# Substitutions in a minibinder against ribulose-phosphate 3-epimerase

The target was ribulose-phosphate 3-epimerase from the Terrabacteria group.

Target sequence: MKVSLSILTADFANMESSLHDALEITDYVHMDIMDGEFVPNISIGPAFVKAIRKITDKPFDTHLMIMHPQNYIKQFVDAGSQYITFHVEADCDIKKTIDLIKSYGVKAGISIKPKTKVEDILEYLPLVDMVLVMSVEPGFGGQSFMMDSIDKVKALKELKEKNNYSYLINIDGGIKDSTAPLISPYVDLAVSGSYVCNAENPKERIDILHNL

Starting binder sequence: SLNLEEYRFKSALEIEQFALSLAEKYGFDPEAFIELYYFLAKAFRKNEKGEFEIGAEGAKTVEAVFERLKAKAAQ

A model of the two together, with the target as the first chain:
Amino acid sequence: MKVSLSILTADFANMESSLHDALEITDYVHMDIMDGEFVPNISIGPAFVKAIRKITDKPFDTHLMIMHPQNYIKQFVDAGSQYITFHVEADCDIKKTIDLIKSYGVKAGISIKPKTKVEDILEYLPLVDMVLVMSVEPGFGGQSFMMDSIDKVKALKELKEKNNYSYLINIDGGIKDSTAPLISPYVDLAVSGSYVCNAENPKERIDILHNL
Amino acid sequence: SLNLEEYRFKSALEIEQFALSLAEKYGFDPEAFIELYYFLAKAFRKNEKGEFEIGAEGAKTVEAVFERLKAKAAQ
Repeated sequence: MKVSLSILTADFANMESSLHDALEITDYVHMDIMDGEFVPNISIGPAFVKAIRKITDKPFDTHLMIMHPQNYIKQFVDAGSQYITFHVEADCDIKKTIDLIKSYGVKAGISIKPKTKVEDILEYLPLVDMVLVMSVEPGFGGQSFMMDSIDKVKALKELKEKNNYSYLINIDGGIKDSTAPLISPYVDLAVSGSYVCNAENPKERIDILHNL
Repeated sequence: SLNLEEYRFKSALEIEQFALSLAEKYGFDPEAFIELYYFLAKAFRKNEKGEFEIGAEGAKTVEAVFERLKAKAAQ
């Protein structure tokens, strides 16, 4: 199972060698963008993403938790994103936003909150390069992995194979050694943040996820 | 002094642009910019009017970080 390293919980005050080691062995870097409107917190923006681009060559899996994603696509393209994923629950025209991302030659993704059903996004599946299933509510810490997300990634895998779709299946929230085996048969990659970033040996934790 | 308590930002993008302008003015490398923004984003909070503001303790913390980064950039 591939890993998308979330740097949201990384301690940038003391740029430790273990964070740099994690950045070297992750498959993707997951950029959590929070605007204080779609979710009540703010995180990072395009200039921060551009700065991270200068310290790693890994592809960016950019996750827009923002209310009006259509207004920011160019900035995140220019910042160096390889995938730009936005929430279907945002205030935007979903198909037009997908087309806008693709018009820059960047891979387009959509994300769903825990209560949004796979049935609600069927029409977008042939259009996107990634589907991100949230296994916790976006923008809130201290949440446990929601078991209902397993059925979603399983359904997305079945739909992908049946229809010969090309999207990557991604999952975010509560991914660690106890939860990753439950979804590893069904996903292409998983987002991991504090499980890796707060470990004494981040490389060992990424290796655990890789072997699933 | 940055006079941070006088600032009201309408969006996360404005906070980031402010941090970027300081980093450009004082020649911060990418890691110094990342650290400055990290502390700014942690310190500013949305108020009842929907604007981002900073309290006295947060302002003090960010100013200390900024002065350290500025001194490092001057070397």

All structures and effects on binding were predicted by computation rather than measured.

## Trial 1: P30->K

The starting design served as the first reference. Its P30, which lay in helix 2 against target K54, was replaced with lysine. The substitution was predicted to be severely damaging. No reliable bound arrangement emerged, but a positive charge beside target K54 would plausibly be repelled, and losing proline may also have loosened the start of the helix.

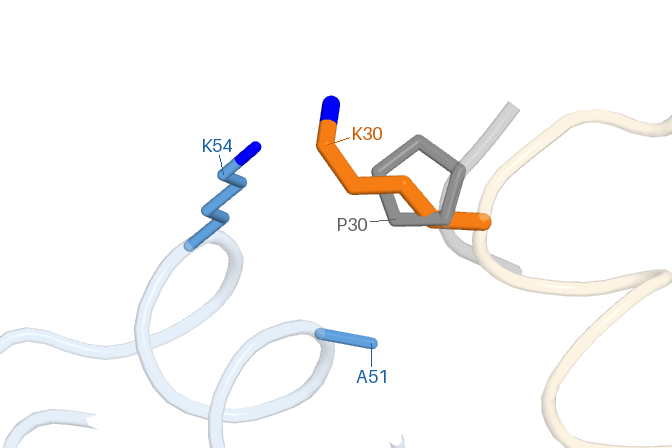
P30->K beside target A51 and K54, with the old side chain in gray, the new one in orange and target residues in blue. Each close-up shows one of several predicted models, with close polar atoms joined by dashes; a bond that most other predictions lack is treated as absent in the text.

## Trial 2: E16->M

Binder E16, in helix 1, hydrogen-bonded to the backbone of target G45, A47 and F48 and rested against G45, P46 and A47. Methionine here was predicted to be highly damaging, and the variant could not be placed with confidence. These target residues lie at the start of a helix, where exposed backbone NH groups favor a strong hydrogen-bond acceptor, a role that methionine probably could not fill.

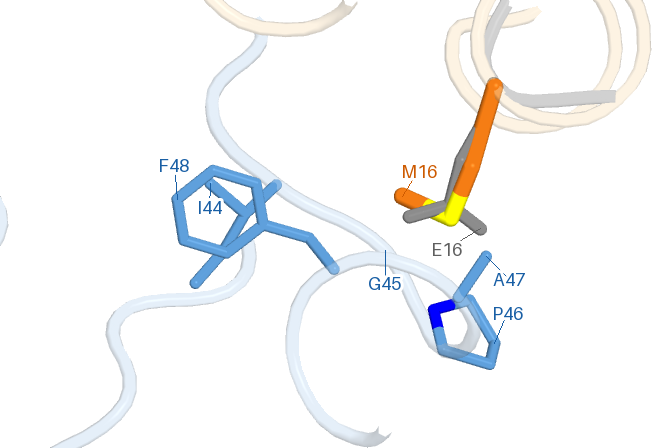
E16->M, overlaid on the reference pose, with target I44, G45, P46, A47 and F48.

## Trial 3: A12->M

Methionine replaced A12, a helix 1 residue touching target I42. The change was predicted to be tolerated, with no clear gain, and was not kept. Binder M12 reached target I33 and D35 as well as I42, while binder L13 gained contact with target Y72. There was evidently room for a longer side chain, but the added contacts brought no apparent benefit.

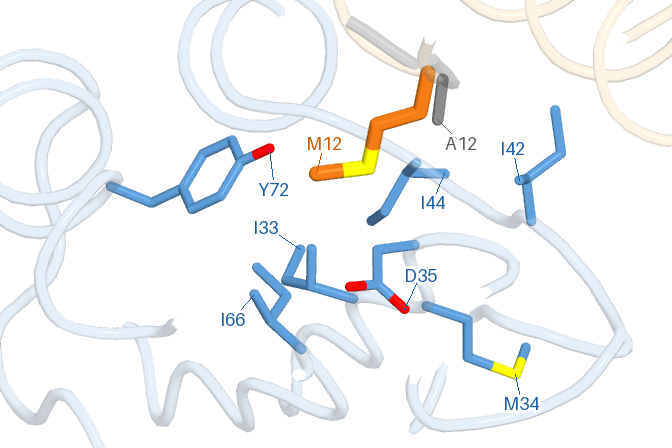
A12->M among target I33, D35, I42 and Y72.

## Trial 4: E16->Q

Binder E16, the hydrogen-bond partner of the backbone at target G45, A47 and F48, was exchanged for its amide counterpart. The predicted effect was severely damaging, and no dependable pose was obtained. Glutamine has nearly the shape of glutamate and can still accept hydrogen bonds, so the result suggested that the negative charge itself mattered at the positive end of the target helix.

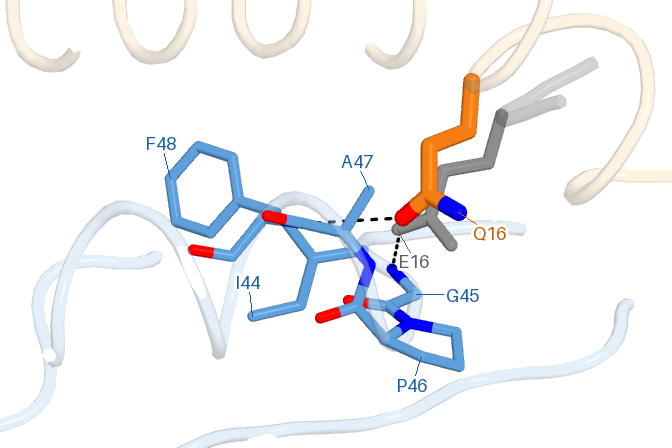
E16->Q next to the target segment from I44 to F48.

## Trial 5: E35->L

In helix 2, binder E35 lay against target A13 and was changed to leucine. Predictions rated the substitution as tolerated and essentially neutral, so the reference stayed the same. L35 maintained the contact with target A13, which probably depended on the carbon portion of the side chain more than on its charge.

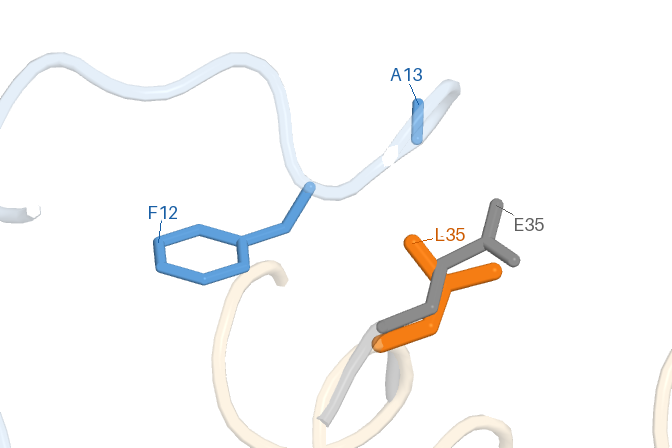
E35->L with target F12 and A13.

## Trial 6: F33->W

The ring of binder F33, in helix 2, sat on target A47 and A51. Enlarging it to tryptophan was predicted to be damaging. The modelled complex was too uncertain for new contacts to be assigned. The small target alanines allow a neighboring helix to approach closely, and the bulkier indole may not have fitted that spacing.

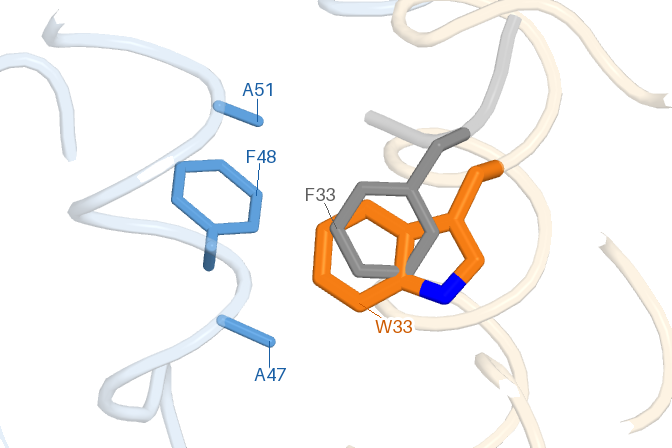
F33->W facing target A47, F48 and A51.

## Trial 7: E35->D

Binder E35, in contact with target A13, was shortened to aspartate. Although it preserved the charge, this substitution was predicted to be damaging and left the binding mode unresolved. Since leucine had been tolerated, the likelier explanations were that aspartate offered less nonpolar surface to target A13 or was less suited to a helix.

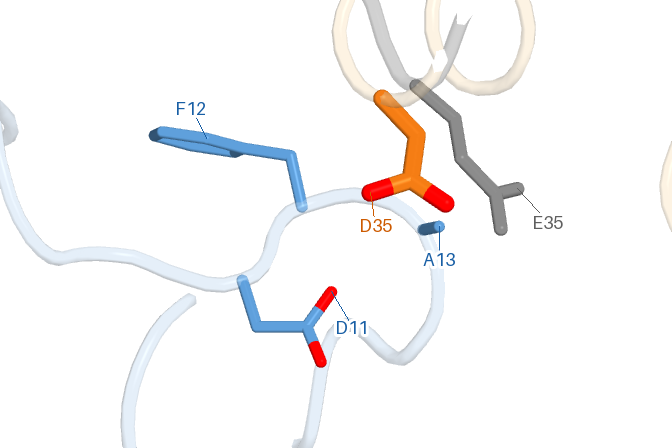
E35->D near target D11, F12 and A13.

## Trial 8: E16->D

Aspartate was also tried at binder E16, whose carboxylate engaged the backbone of target G45, A47 and F48. This was predicted to be advantageous, and the variant became the reference. D16 retained the same hydrogen bonds and packing, while binder L20 gained contact with target A47 and binder F33 with target F48. The shorter acid may have drawn the binder closer while preserving the charge that methionine and glutamine lacked.

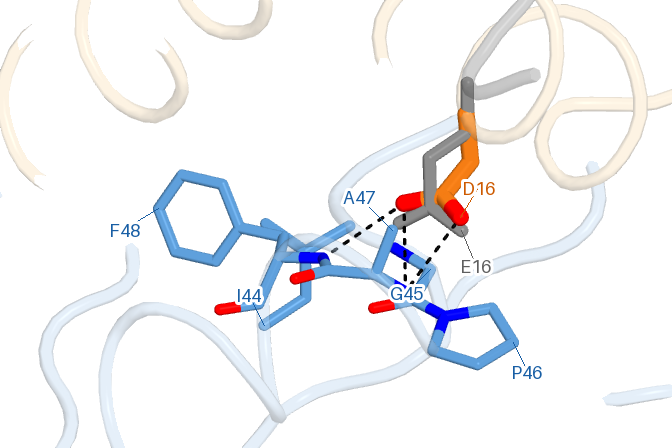
E16->D with target G45, P46, A47 and F48.

## Trial 9: I34->M and F52->W

Binder I34, in helix 2, occupied a hydrophobic patch formed by target F12, M15, F48, A51 and I52, and binder F52, in strand 2, touched target I42. Changing them to methionine and tryptophan, respectively, was predicted to be advantageous, and both substitutions entered the reference.

Binder M34 kept the patch except for target F12, and W52 covered target G36 as well as I42. Elsewhere, binder F39 left target A13, and binder E31 came near the like-charged target E16. A more adaptable chain at position 34 or a broader ring at 52 could have improved packing, but their contributions were not separated.

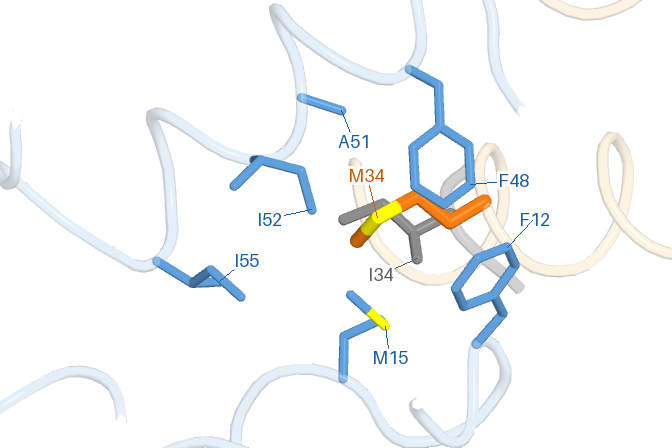
I34->M amid target F12, M15, F48, A51, I52 and I55.

## Trial 10: M34->L and K46->E

Leucine replaced binder M34, which contacted target M15, F48, A51 and I52, and glutamate replaced K46, a strand 1 residue that grazed target G36 and E37. The pair was predicted to be strongly damaging. L34 met the same partners as methionine, and E46 only brushed target G36, so the contacts explained little. Repulsion from the acidic target D35 and E37 was possible, as was a poorer fit of the branched leucine.

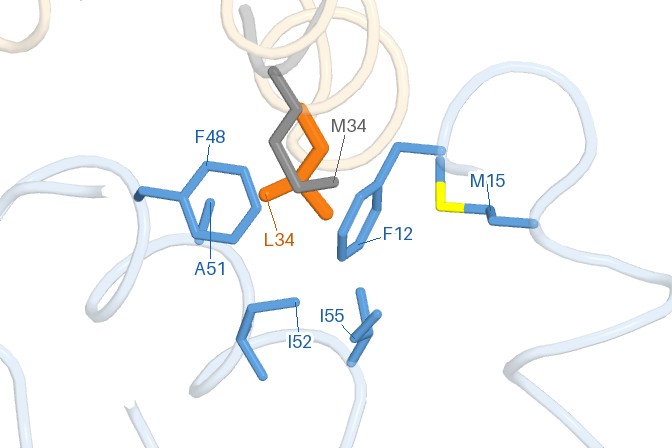
M34->L in the binder, with target M15, F48, A51 and I52.

## Trial 11: F44->Q

Binder F44, a loop residue with no consistent target contact, was changed to glutamine. The substitution was computed to be damaging. Q44 made only a marginal contact with target I42, which did not account for the result. The phenylalanine may instead have supported the binder's own fold.

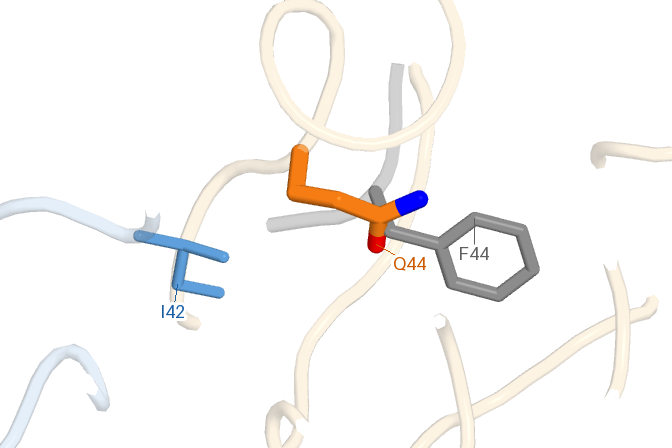
F44->Q near target I42.

## Trial 12: D16->T and E35->F

This trial placed threonine at binder D16, which hydrogen-bonded to the backbone of target G45, A47 and F48, and phenylalanine at binder E35, which touched target A13. Together they were predicted to be severely damaging, with no trustworthy model of the complex. Loss of the charge at position 16 was a likely cause, in line with the earlier neutral replacements, although an effect of the bulky F35 could not be excluded.

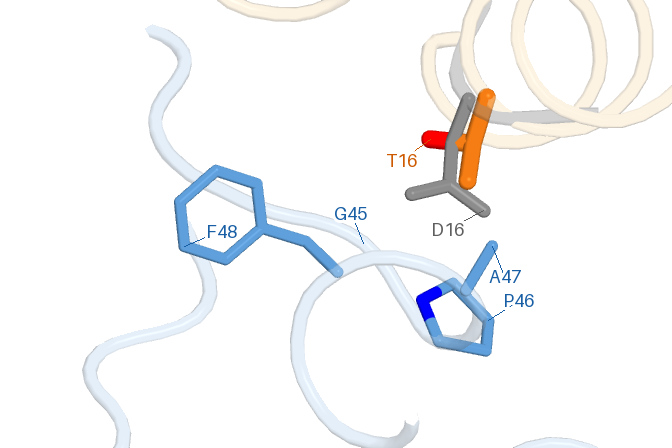
D16->T, overlaid on the reference pose, with target G45, P46, A47 and F48.

## Trial 13: F33->G

Glycine removed the side chain of binder F33, which had covered target A47, F48 and A51. A highly damaging effect was predicted. G33 scarcely reached target F48, and binder P30, E35 and Y38 lost their respective contacts with target K54, A13 and F12. In helix 1, S11 gained a hydrogen bond to target Y72, and D16 and L20 settled against target F48. The missing ring and glycine's flexibility probably unseated part of helix 2.

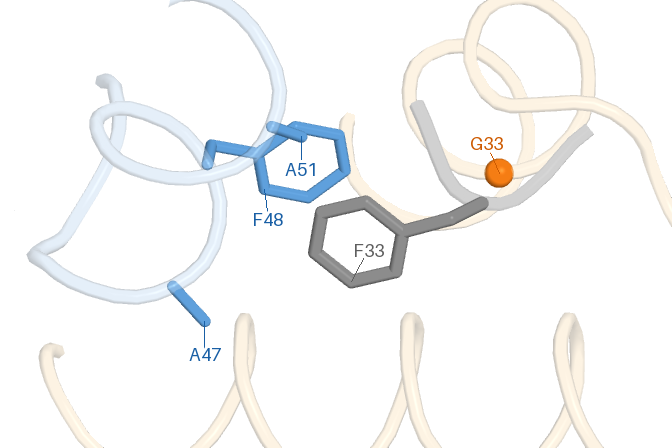
F33->G opposite target A47, F48 and A51.

## Trial 14: D16->M and Y37->H

Methionine replaced binder D16, the partner of the backbone at target G45, A47 and F48. Histidine replaced Y37 of helix 2, which hydrogen-bonded to the backbone of target S43 and lay against S43, I44 and F48. The combination was predicted to be severely damaging.

Binder M16 touched target I44 and G45, and H37 touched target I44 and F48, but neither formed the backbone hydrogen bonds. Their loss probably outweighed the packing gained by binder E31, M34 and F39 on target M15, F12 and A13. The histidine's share was unclear, since methionine at position 16 had already been highly damaging alone.

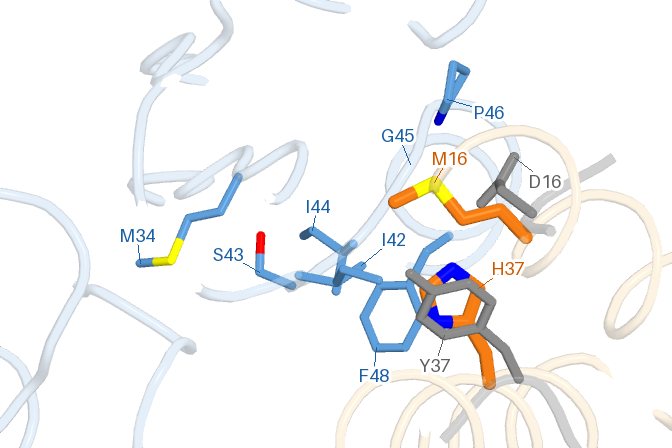
D16->M and Y37->H with target S43, I44, G45, P46 and F48.

## Trial 15: Q17->I

Binder Q17, in helix 1, made only glancing contact with target A47. Isoleucine at this position was predicted to be damaging. I17 had no persistent target partner, and binder P30 lost contact with target K54. These small changes left the cause uncertain, though a β-branched hydrophobic residue may have been ill suited to the rim of the interface.

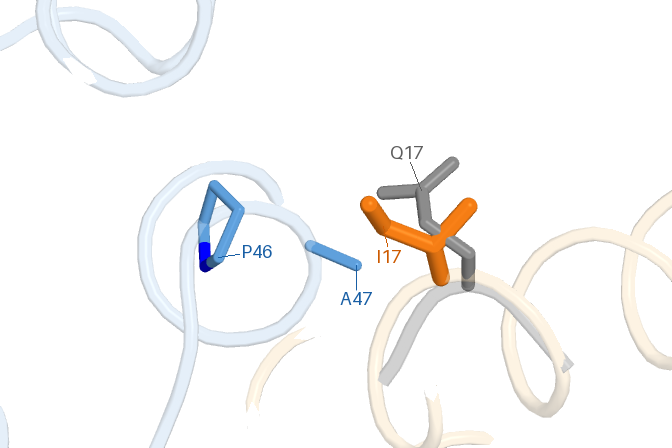
Q17->I beside target P46 and A47.

## Trial 16: F33->Y and Y37->R

Binder F33, resting on target A47, F48 and A51, became tyrosine. Binder Y37, which contacted target I44 and F48 and hydrogen-bonded to the S43 backbone, became arginine. Predictions marked the pair as strongly damaging and yielded no reliable pose. Both substitutions increased polarity against a largely nonpolar surface, so the cost of burying either the hydroxyl or the charge could have been responsible.

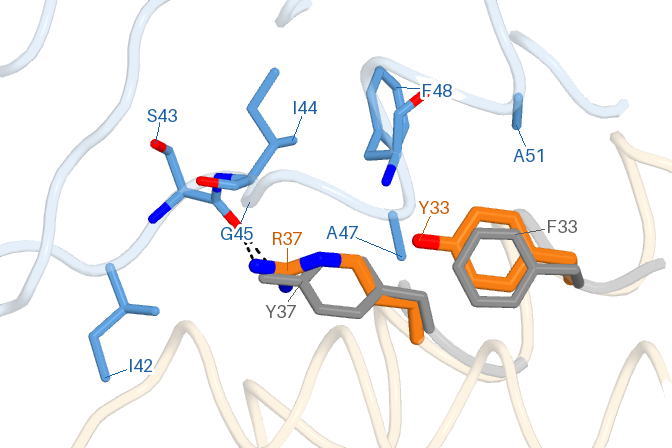
F33->Y and Y37->R with target S43, I44, A47, F48 and A51.

## Trial 17: A41->M

Binder A41, in helix 2, only just reached target I42 and S43 and was lengthened to methionine. The substitution was predicted to be highly advantageous and was adopted into the reference. M41 packed against both target residues, and binder Y37 gained a hydrogen bond to the backbone of target G45. Binder D16 lost its hydrogen bond to target F48, while binder P30 and F33 lost contact with target K54 and F48, respectively. Filling the space over target I42 and S43 apparently more than compensated.

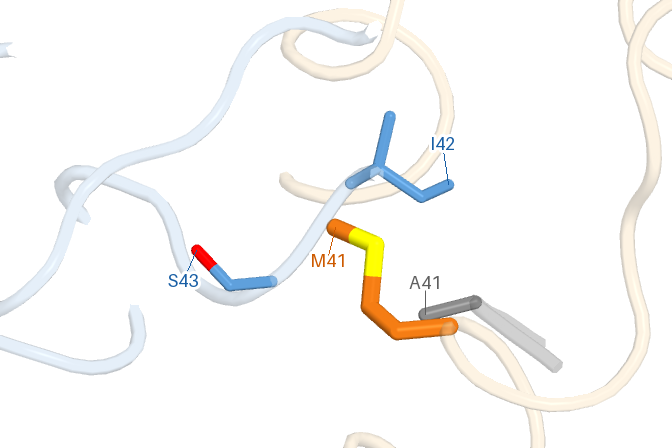
A41->M with target I42 and S43.

## The design with E16->D, I34->M, A41->M and F52->W

The best design overall carried these four substitutions, which together were predicted to be highly advantageous relative to the start.

Final binder sequence: SLNLEEYRFKSALEIDQFALSLAEKYGFDPEAFMELYYFLMKAFRKNEKGEWEIGAEGAKTVEAVFERLKAKAAQ

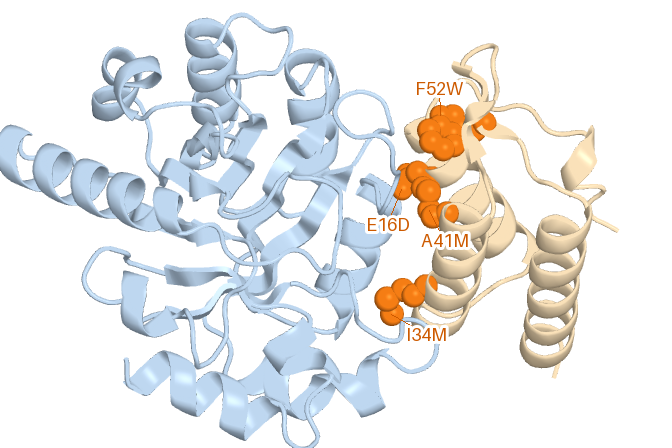
The final complex, with the target in pale blue, the binder in pale orange and side chains that differ from the start as orange spheres.

## What the predictions favored

The predictions favored an acidic residue at binder position 16, preferably aspartate, facing the backbone at the start of the target helix around G45 to F48. In the final model, it hydrogen-bonded to target A47. Nearby, helix 2 supplied a largely hydrophobic face: phenylalanine at 33 on target A47 and A51, methionine at 34 on target M15, F48 and I52, and tyrosine at 37, which combined packing on target I44 and F48 with a backbone hydrogen bond.

Around target I42, a long nonpolar side chain at binder position 41 gave the largest predicted gain, whereas lengthening position 12 was neutral. Tryptophan at 52 covered target G36 and I42, but its benefit was seen only together with methionine at 34. Binder position 35 accepted either glutamate or leucine against target A13.

The predictions argued against a neutral residue at binder position 16, glycine or tryptophan at 33, lysine at 30 and aspartate at 35. The pairs M34->L with K46->E and F33->Y with Y37->R were also disfavored, without either member being singled out. Even positions with little target contact called for care, as both F44->Q and Q17->I were predicted to be damaging.